# Designing a nanobody against a DUF503 protein

An aspartate sits on a helix of the DUF503 domain-containing protein from Calditrichota, offering its negative charge to a binder. Our site takes in that helix, a loop and the neighbouring strands. All structures and binding outcomes here are predicted from models, not measured.

Target: MIVGILELELYLSGSDSLKYKRMILRSLRDRLRKKLNVSVAETALQEKWQRARLGIAVVSNRRAHADEVLQKAFALVDSVNEAEIIDHGFEYK

Starting nanobody: QVQLQESGGGLVAAGGSLRLSCAASGNLSSLFTVGWYRQAPGKERELVASISISGRTKYADSVKGRFTISRDNAKNTVYLAMASLKPEDTAVYYCAATRQPLSYRTVRRPSSYQYWGQGTQVTVSS

In silico complex, binder last:
Amino acid sequence: MIVGILELELYLSGSDSLKYKRMILRSLRDRLRKKLNVSVAETALQEKWQRARLGIAVVSNRRAHADEVLQKAFALVDSVNEAEIIDHGFEYK
Amino acid sequence: QVQLQESGGGLVAAGGSLRLSCAASGNLSSLFTVGWYRQAPGKERELVASISISGRTKYADSVKGRFTISRDNAKNTVYLAMASLKPEDTAVYYCAATRQPLSYRTVRRPSSYQYWGQGTQVTVSS
């Protein structure tokens, strides 16, 4: 059993409130879950208006499959103009 | 196993335009980020523009508004359209690519890129 983990640090340059940030993050989370069936949570920086840290996880019996899913997750977040990925990390357990 | 081949360089008068092409020998859709670097004599190689698999672009401040990077996965080619060229744009231009996702902190680092082309000379005369 492989657990793939992708951590992202995001910058939301247009965000002027926690309410606006949460709206953007909710949209991202819903799209990630629906399209890729991954687990998603904000793991840090909850109090910041323009920063967020997201954790994305997938369970698989194949490392290559977990990596493929997490690469697609990265690409999905990368496609969203309201957020920029400023740092990231992959981990597999 | 991916080879990159640049073309479209040459001599052009200041204010002119060129379009560089970077043809990939493999499947371009497997390359997360493609970038154009340039190196003038006596200077360090610098990122000019990059494009991700999702189409997100980044540009050096010195070329913003004048250069456009684009990606055609069907033709396995990345383009750099250069307009309003200046003598300061004179350099060897390199195509570089990687299969790894890149974030803001890593997209400018040459060590982040797995594949490099041989370069094409662009010379802008005053």

Numbering runs sequentially along each chain, not by an antibody scheme. Mutations are always in the nanobody's binding loops, the CDRs. Each variant is built on and compared with the best design so far, the template.

## 1. Tyr104Arg in CDR3

Following Tyr104Arg, how does predicted binding compare with the template's?

Result: It is far worse. Tyr104 packs against target Glu84 and Ile86 and forms a backbone hydrogen bond with Ile85. With arginine, no reliable pose emerges. A charged side chain may suit the greasy Ile86 poorly.

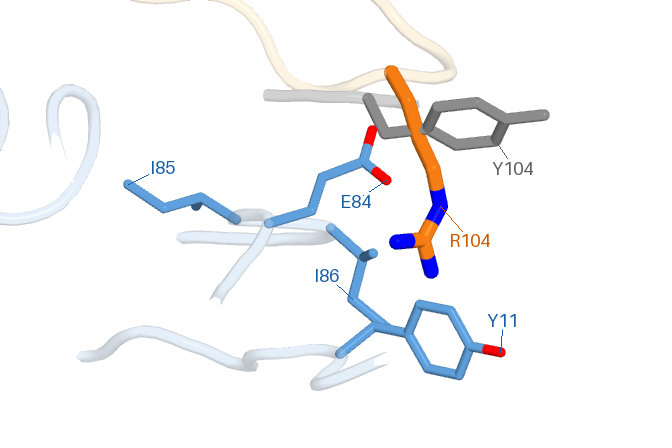
Tyr104Arg laid onto the template's pose near target Glu84, Ile85 and Ile86, with the old side chain gray, the new orange and target residues blue. Each close-up shows one of several predicted models, with close polar atoms joined by dashes; some don't hold up in repeat predictions, and the text doesn't count them.

## 2. Ser54Arg + Tyr104Val in CDR2 and CDR3

Does Ser54Arg + Tyr104Val cost us any predicted binding?

Result: Yes, binding weakens. Val104 keeps the tyrosine's contacts. Arg54 rests on target Ala75 and Ser79 but gives up the serine's hydrogen bond and packing with Asp78. That loss is a plausible cause, though neither mutation is isolated.

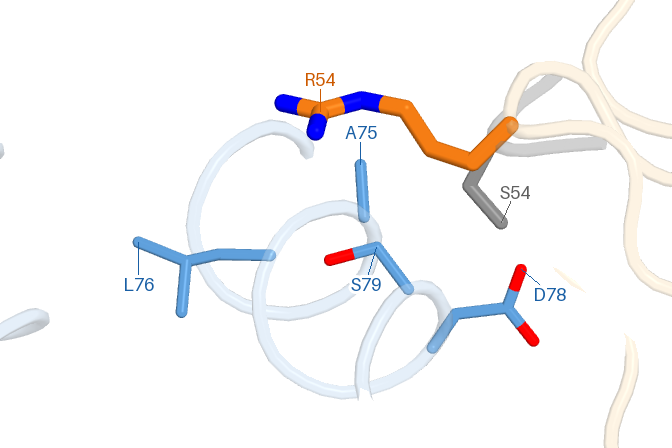
Ser54Arg beside target Ala75, Asp78 and Ser79.

## 3. Ser103Met + Tyr104Trp in CDR3

Should we consider Ser103Met + Tyr104Trp a downgrade?

Result: Yes, a large predicted downgrade. Ser103 lies along target Ile85, Ile86 and Asp87 and hydrogen-bonds to His88. The variant cannot be placed with confidence. Both replacements are bulkier, and either might crowd the strand.

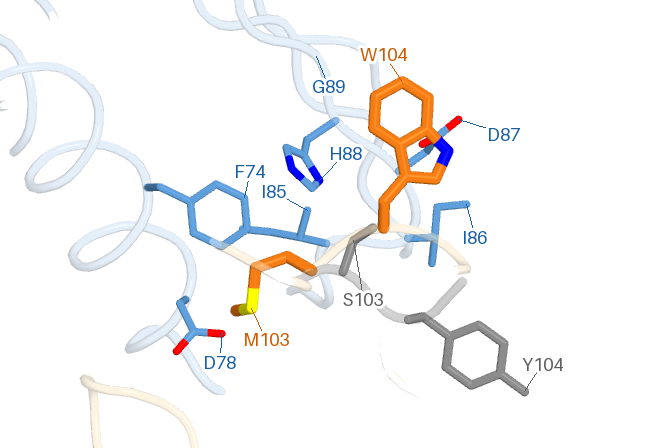
Ser103Met + Tyr104Trp laid onto the template's pose along target Ile85 to His88.

## 4. Pro101Arg in CDR3

How does the binder fare with Pro101Arg?

Result: It is predicted to bind much worse. Pro101 nestles against target Gln71, Phe74 and Phe90, with its backbone hydrogen-bonded to His88. Arginine leaves the pose uncertain, perhaps because this largely nonpolar patch accommodates charge poorly.

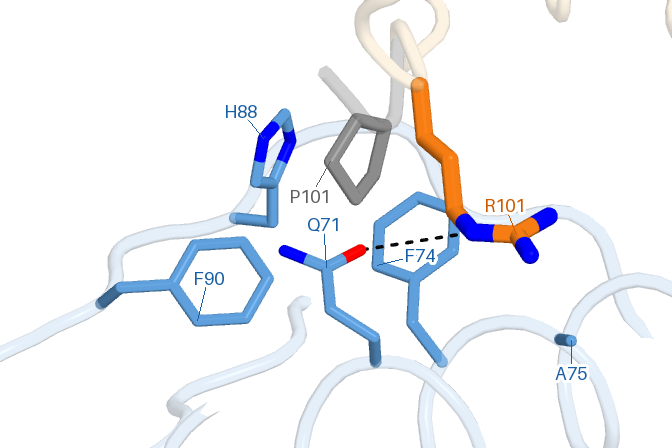
Pro101Arg near target Gln71, Phe74, His88 and Phe90.

## 5. Arg56Gly in CDR2

Is there a price for Arg56Gly?

Result: Yes, a steep one in predicted binding. Arg56 packs on and forms a salt bridge with target Asp78, while hydrogen-bonding to the backbone of Asp78, Val80 and Ala83. Glycine has no side chain for this network, which probably explains why no dependable pose remains.

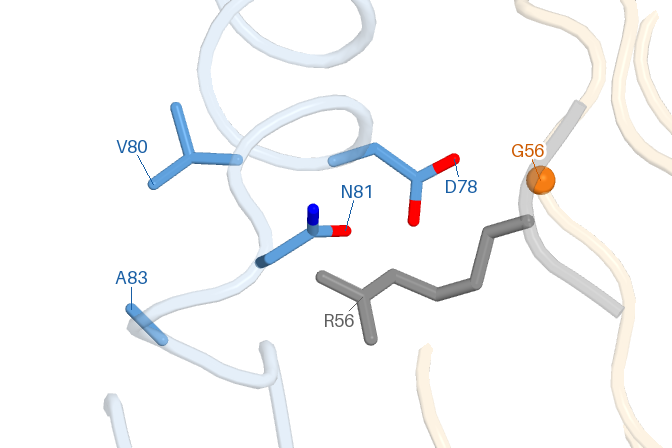
Arg56Gly near target Asp78, Val80 and Ala83.

## 6. Leu102His + Arg105Gly in CDR3

Is Leu102His + Arg105Gly a step down from the template?

Result: Yes, a long step down in the prediction. Leu102 only grazes target Phe74 and His88, whereas Arg105 lies against Asp87 and pairs with its charge. The variant has no convincing pose, and this pair alone cannot tell us which change is responsible.

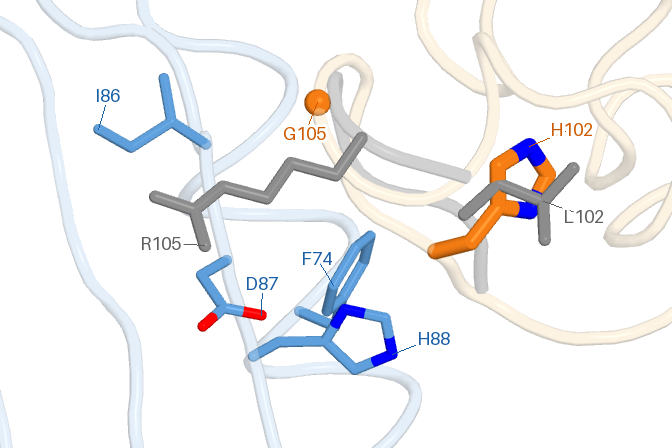
Leu102His + Arg105Gly near target Phe74, Asp87 and His88.

## 7. Arg105Gly in CDR3

How does Arg105Gly compare on its own?

Result: Predicted binding is far worse. This mutation alone is enough to unsettle the pose, leaving the effect of His102 unknown. Glycine removes the side chain that meets target Asp87 and may also make the loop too flexible.

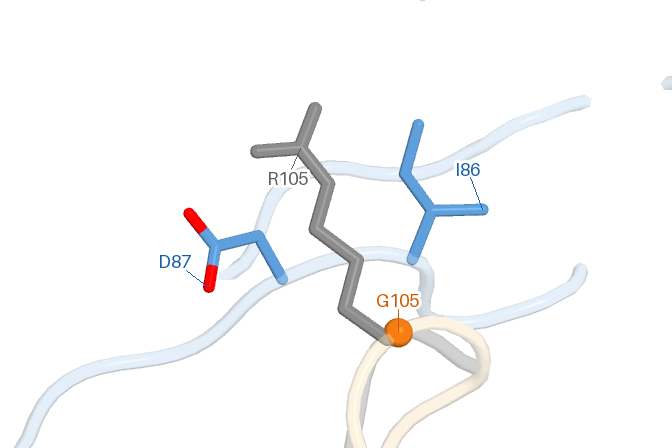
Arg105Gly beside target Ile86 and Asp87.

## 8. Lys58Tyr in CDR2

Does Lys58Tyr cost us anything?

Result: No, it gains predicted binding and becomes the template. Lysine's salt bridge with target Glu84 gives way to tyrosine packing against the same residue. Exposed salt bridges compete with water and often contribute little, so a broad ring may offer more here.

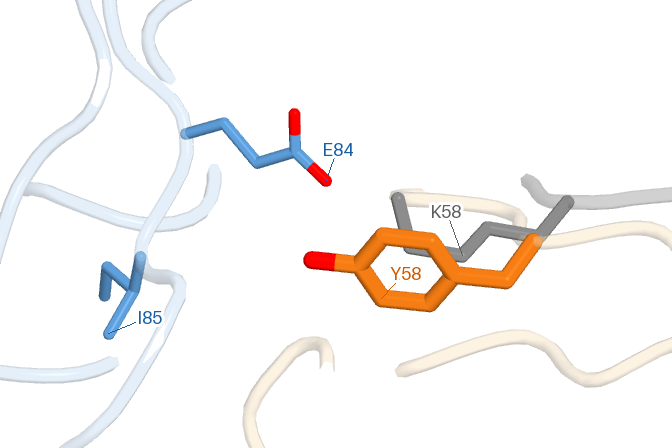
Lys58Tyr beside target Glu84 and Ile85.

## 9. Leu102Ser in CDR3

Should Leu102Ser count as a downgrade?

Result: Yes, a severe one by prediction. No trustworthy pose is found, which the leucine's faint contact with target Phe74 and His88 does not explain. It may instead support the shape of CDR3.

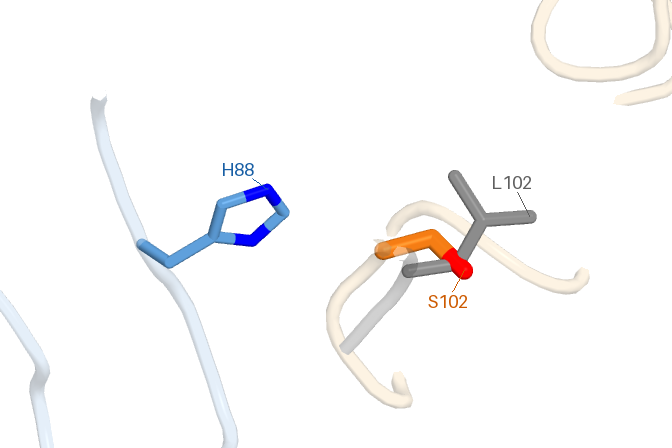
Leu102Ser laid onto the template's pose near target His88.

## 10. Ser52Gly + Arg56Ala in CDR2

Following Ser52Gly + Arg56Ala, where does binding stand?

Result: It is predicted to fall far below the template's. The pair removes Ser52's hydrogen bond to target Asp78 along with the Arg56 network, and the pose becomes uncertain. Given variant 5, losing the arginine may suffice, so we cannot judge Ser52 separately.

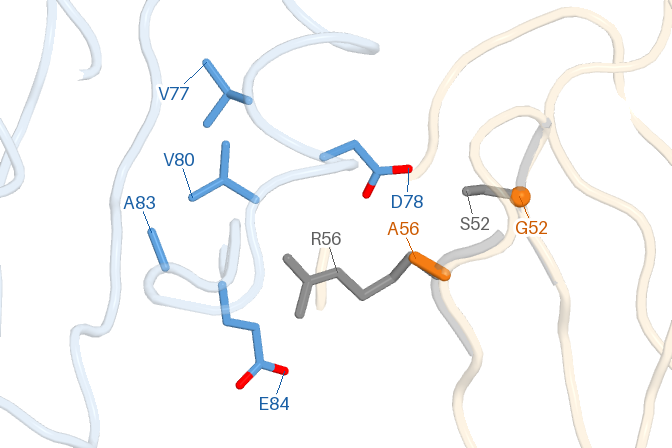
Ser52Gly + Arg56Ala laid onto the template's pose near target Asp78, Val80 and Ala83.

## 11. Phe32Tyr in CDR1

Do we give up any binding with Phe32Tyr?

Result: Yes, predicted binding drops. Tyrosine keeps the phenylalanine's packing on target Phe74 and Ala75 and adds a hydrogen bond to Asp78, so the contacts do not account for the loss. In this template, the hydroxyl may pay more to shed water than its bond returns.

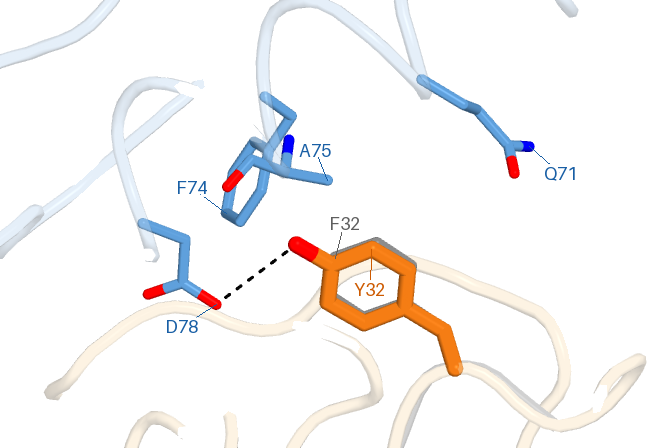
Phe32Tyr near target Phe74, Ala75 and Asp78.

## 12. Tyr104Arg in CDR3

Is Tyr104Arg a downgrade from the template that carries Tyr58?

Result: Yes, again a large predicted one. The tyrosine's contacts with target Glu84, Ile85 and Ile86 give way to an unresolved pose. Nearby acidic residues are apparently not enough to make arginine welcome.

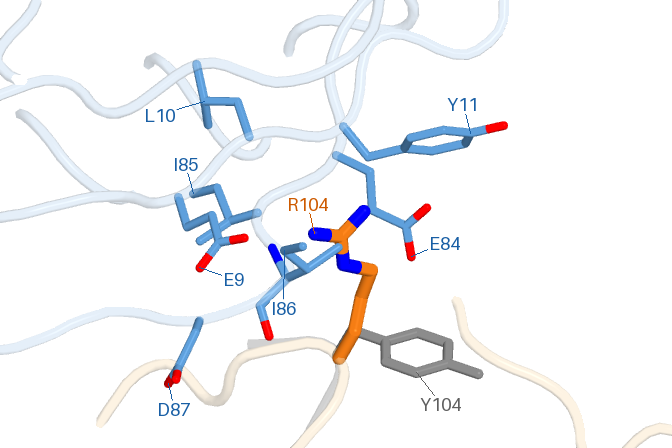
Tyr104Arg laid onto the template's pose near target Glu9, Glu84, Ile86 and Asp87.

## 13. Arg56Leu in CDR2

How does Arg56Leu measure up?

Result: It is expected to bind far worse, and has no credible pose. Leucine offers bulk, but its side chain can neither pair with target Asp78 nor donate hydrogen bonds to the backbone. Together with glycine and alanine, it suggests that arginine's polar tip is what counts.

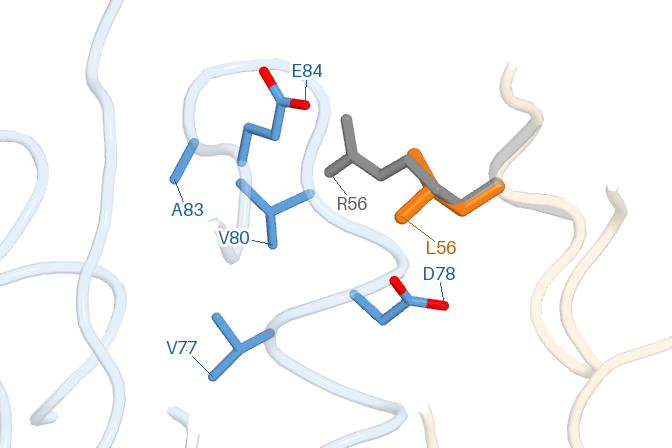
Arg56Leu laid onto the template's pose near target Asp78, Val80 and Ala83.

## 14. Pro101Met in CDR3

Does Pro101Met cost us binding?

Result: No, predicted binding improves, and this becomes the template. Met101 packs on target Phe74, Ala75 and Asp78, leaving Phe90, and its backbone hydrogen bond goes to Gln71 instead of His88. A flexible, uncharged chain seems to suit this helix face.

Its neighbours adjust too. Binder Phe32 trades target Phe74 and Ala75 for Gln71, binder Gln100 also meets Gln71, and binder Thr106 reaches target His88. The gain may reflect this whole rearrangement.

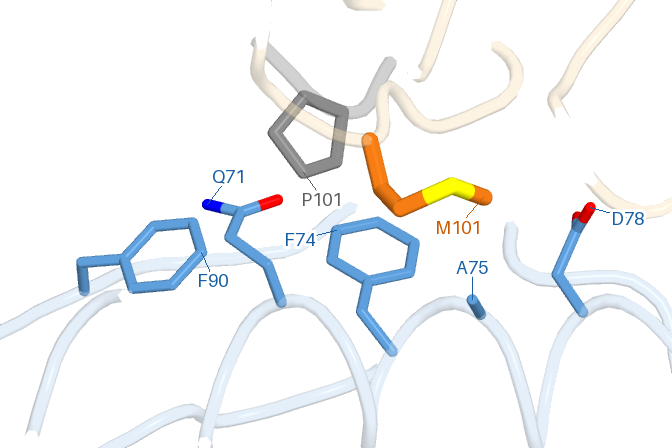
Pro101Met near target Gln71, Phe74, Ala75, Asp78 and Phe90.

## 15. Phe32Tyr + Gln100Arg in CDR1 and CDR3

Should we regard Phe32Tyr + Gln100Arg as a downgrade?

Result: No, it is a predicted upgrade, and both mutations join the template. Both positions still pack on target Gln71, while Arg100 adds a salt bridge to Asp67 and packing on Phe90. These additions make arginine the likelier contributor, but it is not tested alone. Position 32 has changed surroundings since variant 11, so that result need not apply.

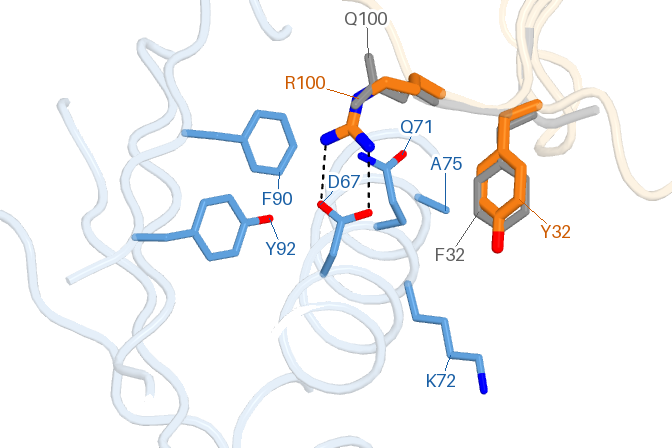
Phe32Tyr + Gln100Arg near target Asp67, Gln71 and Phe90.

## 16. Arg105Lys in CDR3

Following Arg105Lys, how does the binder compare?

Result: It is predicted to bind comparably, and the template keeps arginine. Here Arg105 packs on target Ile86 and Asp87 and makes a backbone hydrogen bond with Ile86. Lysine preserves these contacts but loses the Asp87 salt bridge, suggesting that the bridge itself is dispensable.

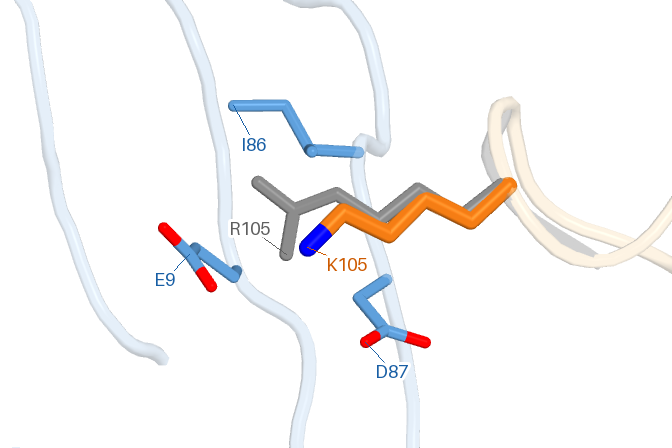
Arg105Lys near target Glu9, Ile86 and Asp87.

## 17. Met101Leu in CDR3

Does Met101Leu carry a cost?

Result: Yes, some predicted binding is lost, so methionine stays. Leucine keeps the backbone bond to target Gln71 and the packing on Phe74, Ala75 and Asp78, but binder Tyr32 loses touch with Gln71. The branched side chain may fit less easily and displace its neighbour.

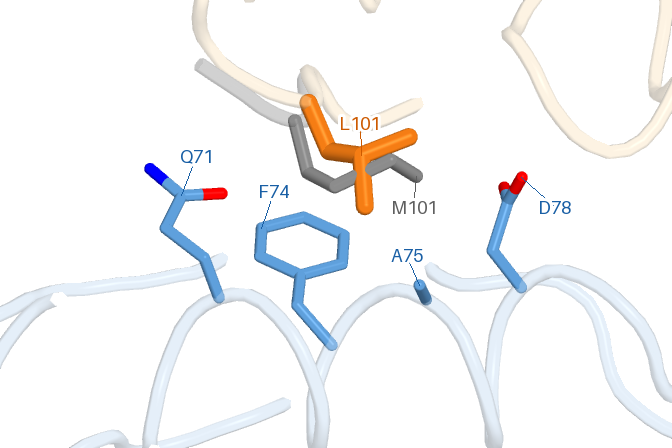
Met101Leu near target Gln71, Phe74, Ala75 and Asp78.

## What this target wants

The best design is variant 15, carrying Phe32Tyr + Lys58Tyr + Gln100Arg + Pro101Met. It has a confidently modelled interface and is predicted to bind far better than the starting nanobody.

Final sequence: QVQLQESGGGLVAAGGSLRLSCAASGNLSSLYTVGWYRQAPGKERELVASISISGRTYYADSVKGRFTISRDNAKNTVYLAMASLKPEDTAVYYCAATRRMLSYRTVRRPSSYQYWGQGTQVTVSS

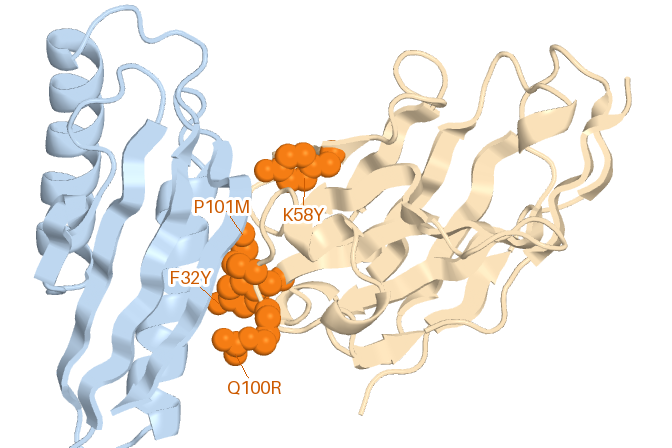
The final complex, with the target pale blue, the binder pale orange and side chains that differ from the start as orange spheres.

Around target Asp78, the predictions favor arginine at binder position 56, flanked by small hydrogen-bonding serines at 52 and 54, though the serines are only changed in pairs with other residues. Along the helix, they favor flexible, nonpolar methionine at binder 101, and Arg100 reaching target Asp67 in combination with Tyr32 on target Gln71.

Along the strand, they favor binder Tyr58 against target Glu84 and a CDR3 held by backbone hydrogen bonds to target Ile85 and Ile86. That loop does best with small Ser103, uncharged Tyr104 and a long, basic side chain at 105, and it keeps Leu102 despite its slight contact.

The predictions argue against stripping the binder of Arg56, placing arginine at 101 or 104, serine at 102 or glycine at 105, and enlarging 103 and 104 together. They also caution that an extra hydrogen bond or salt bridge does not by itself make a better design.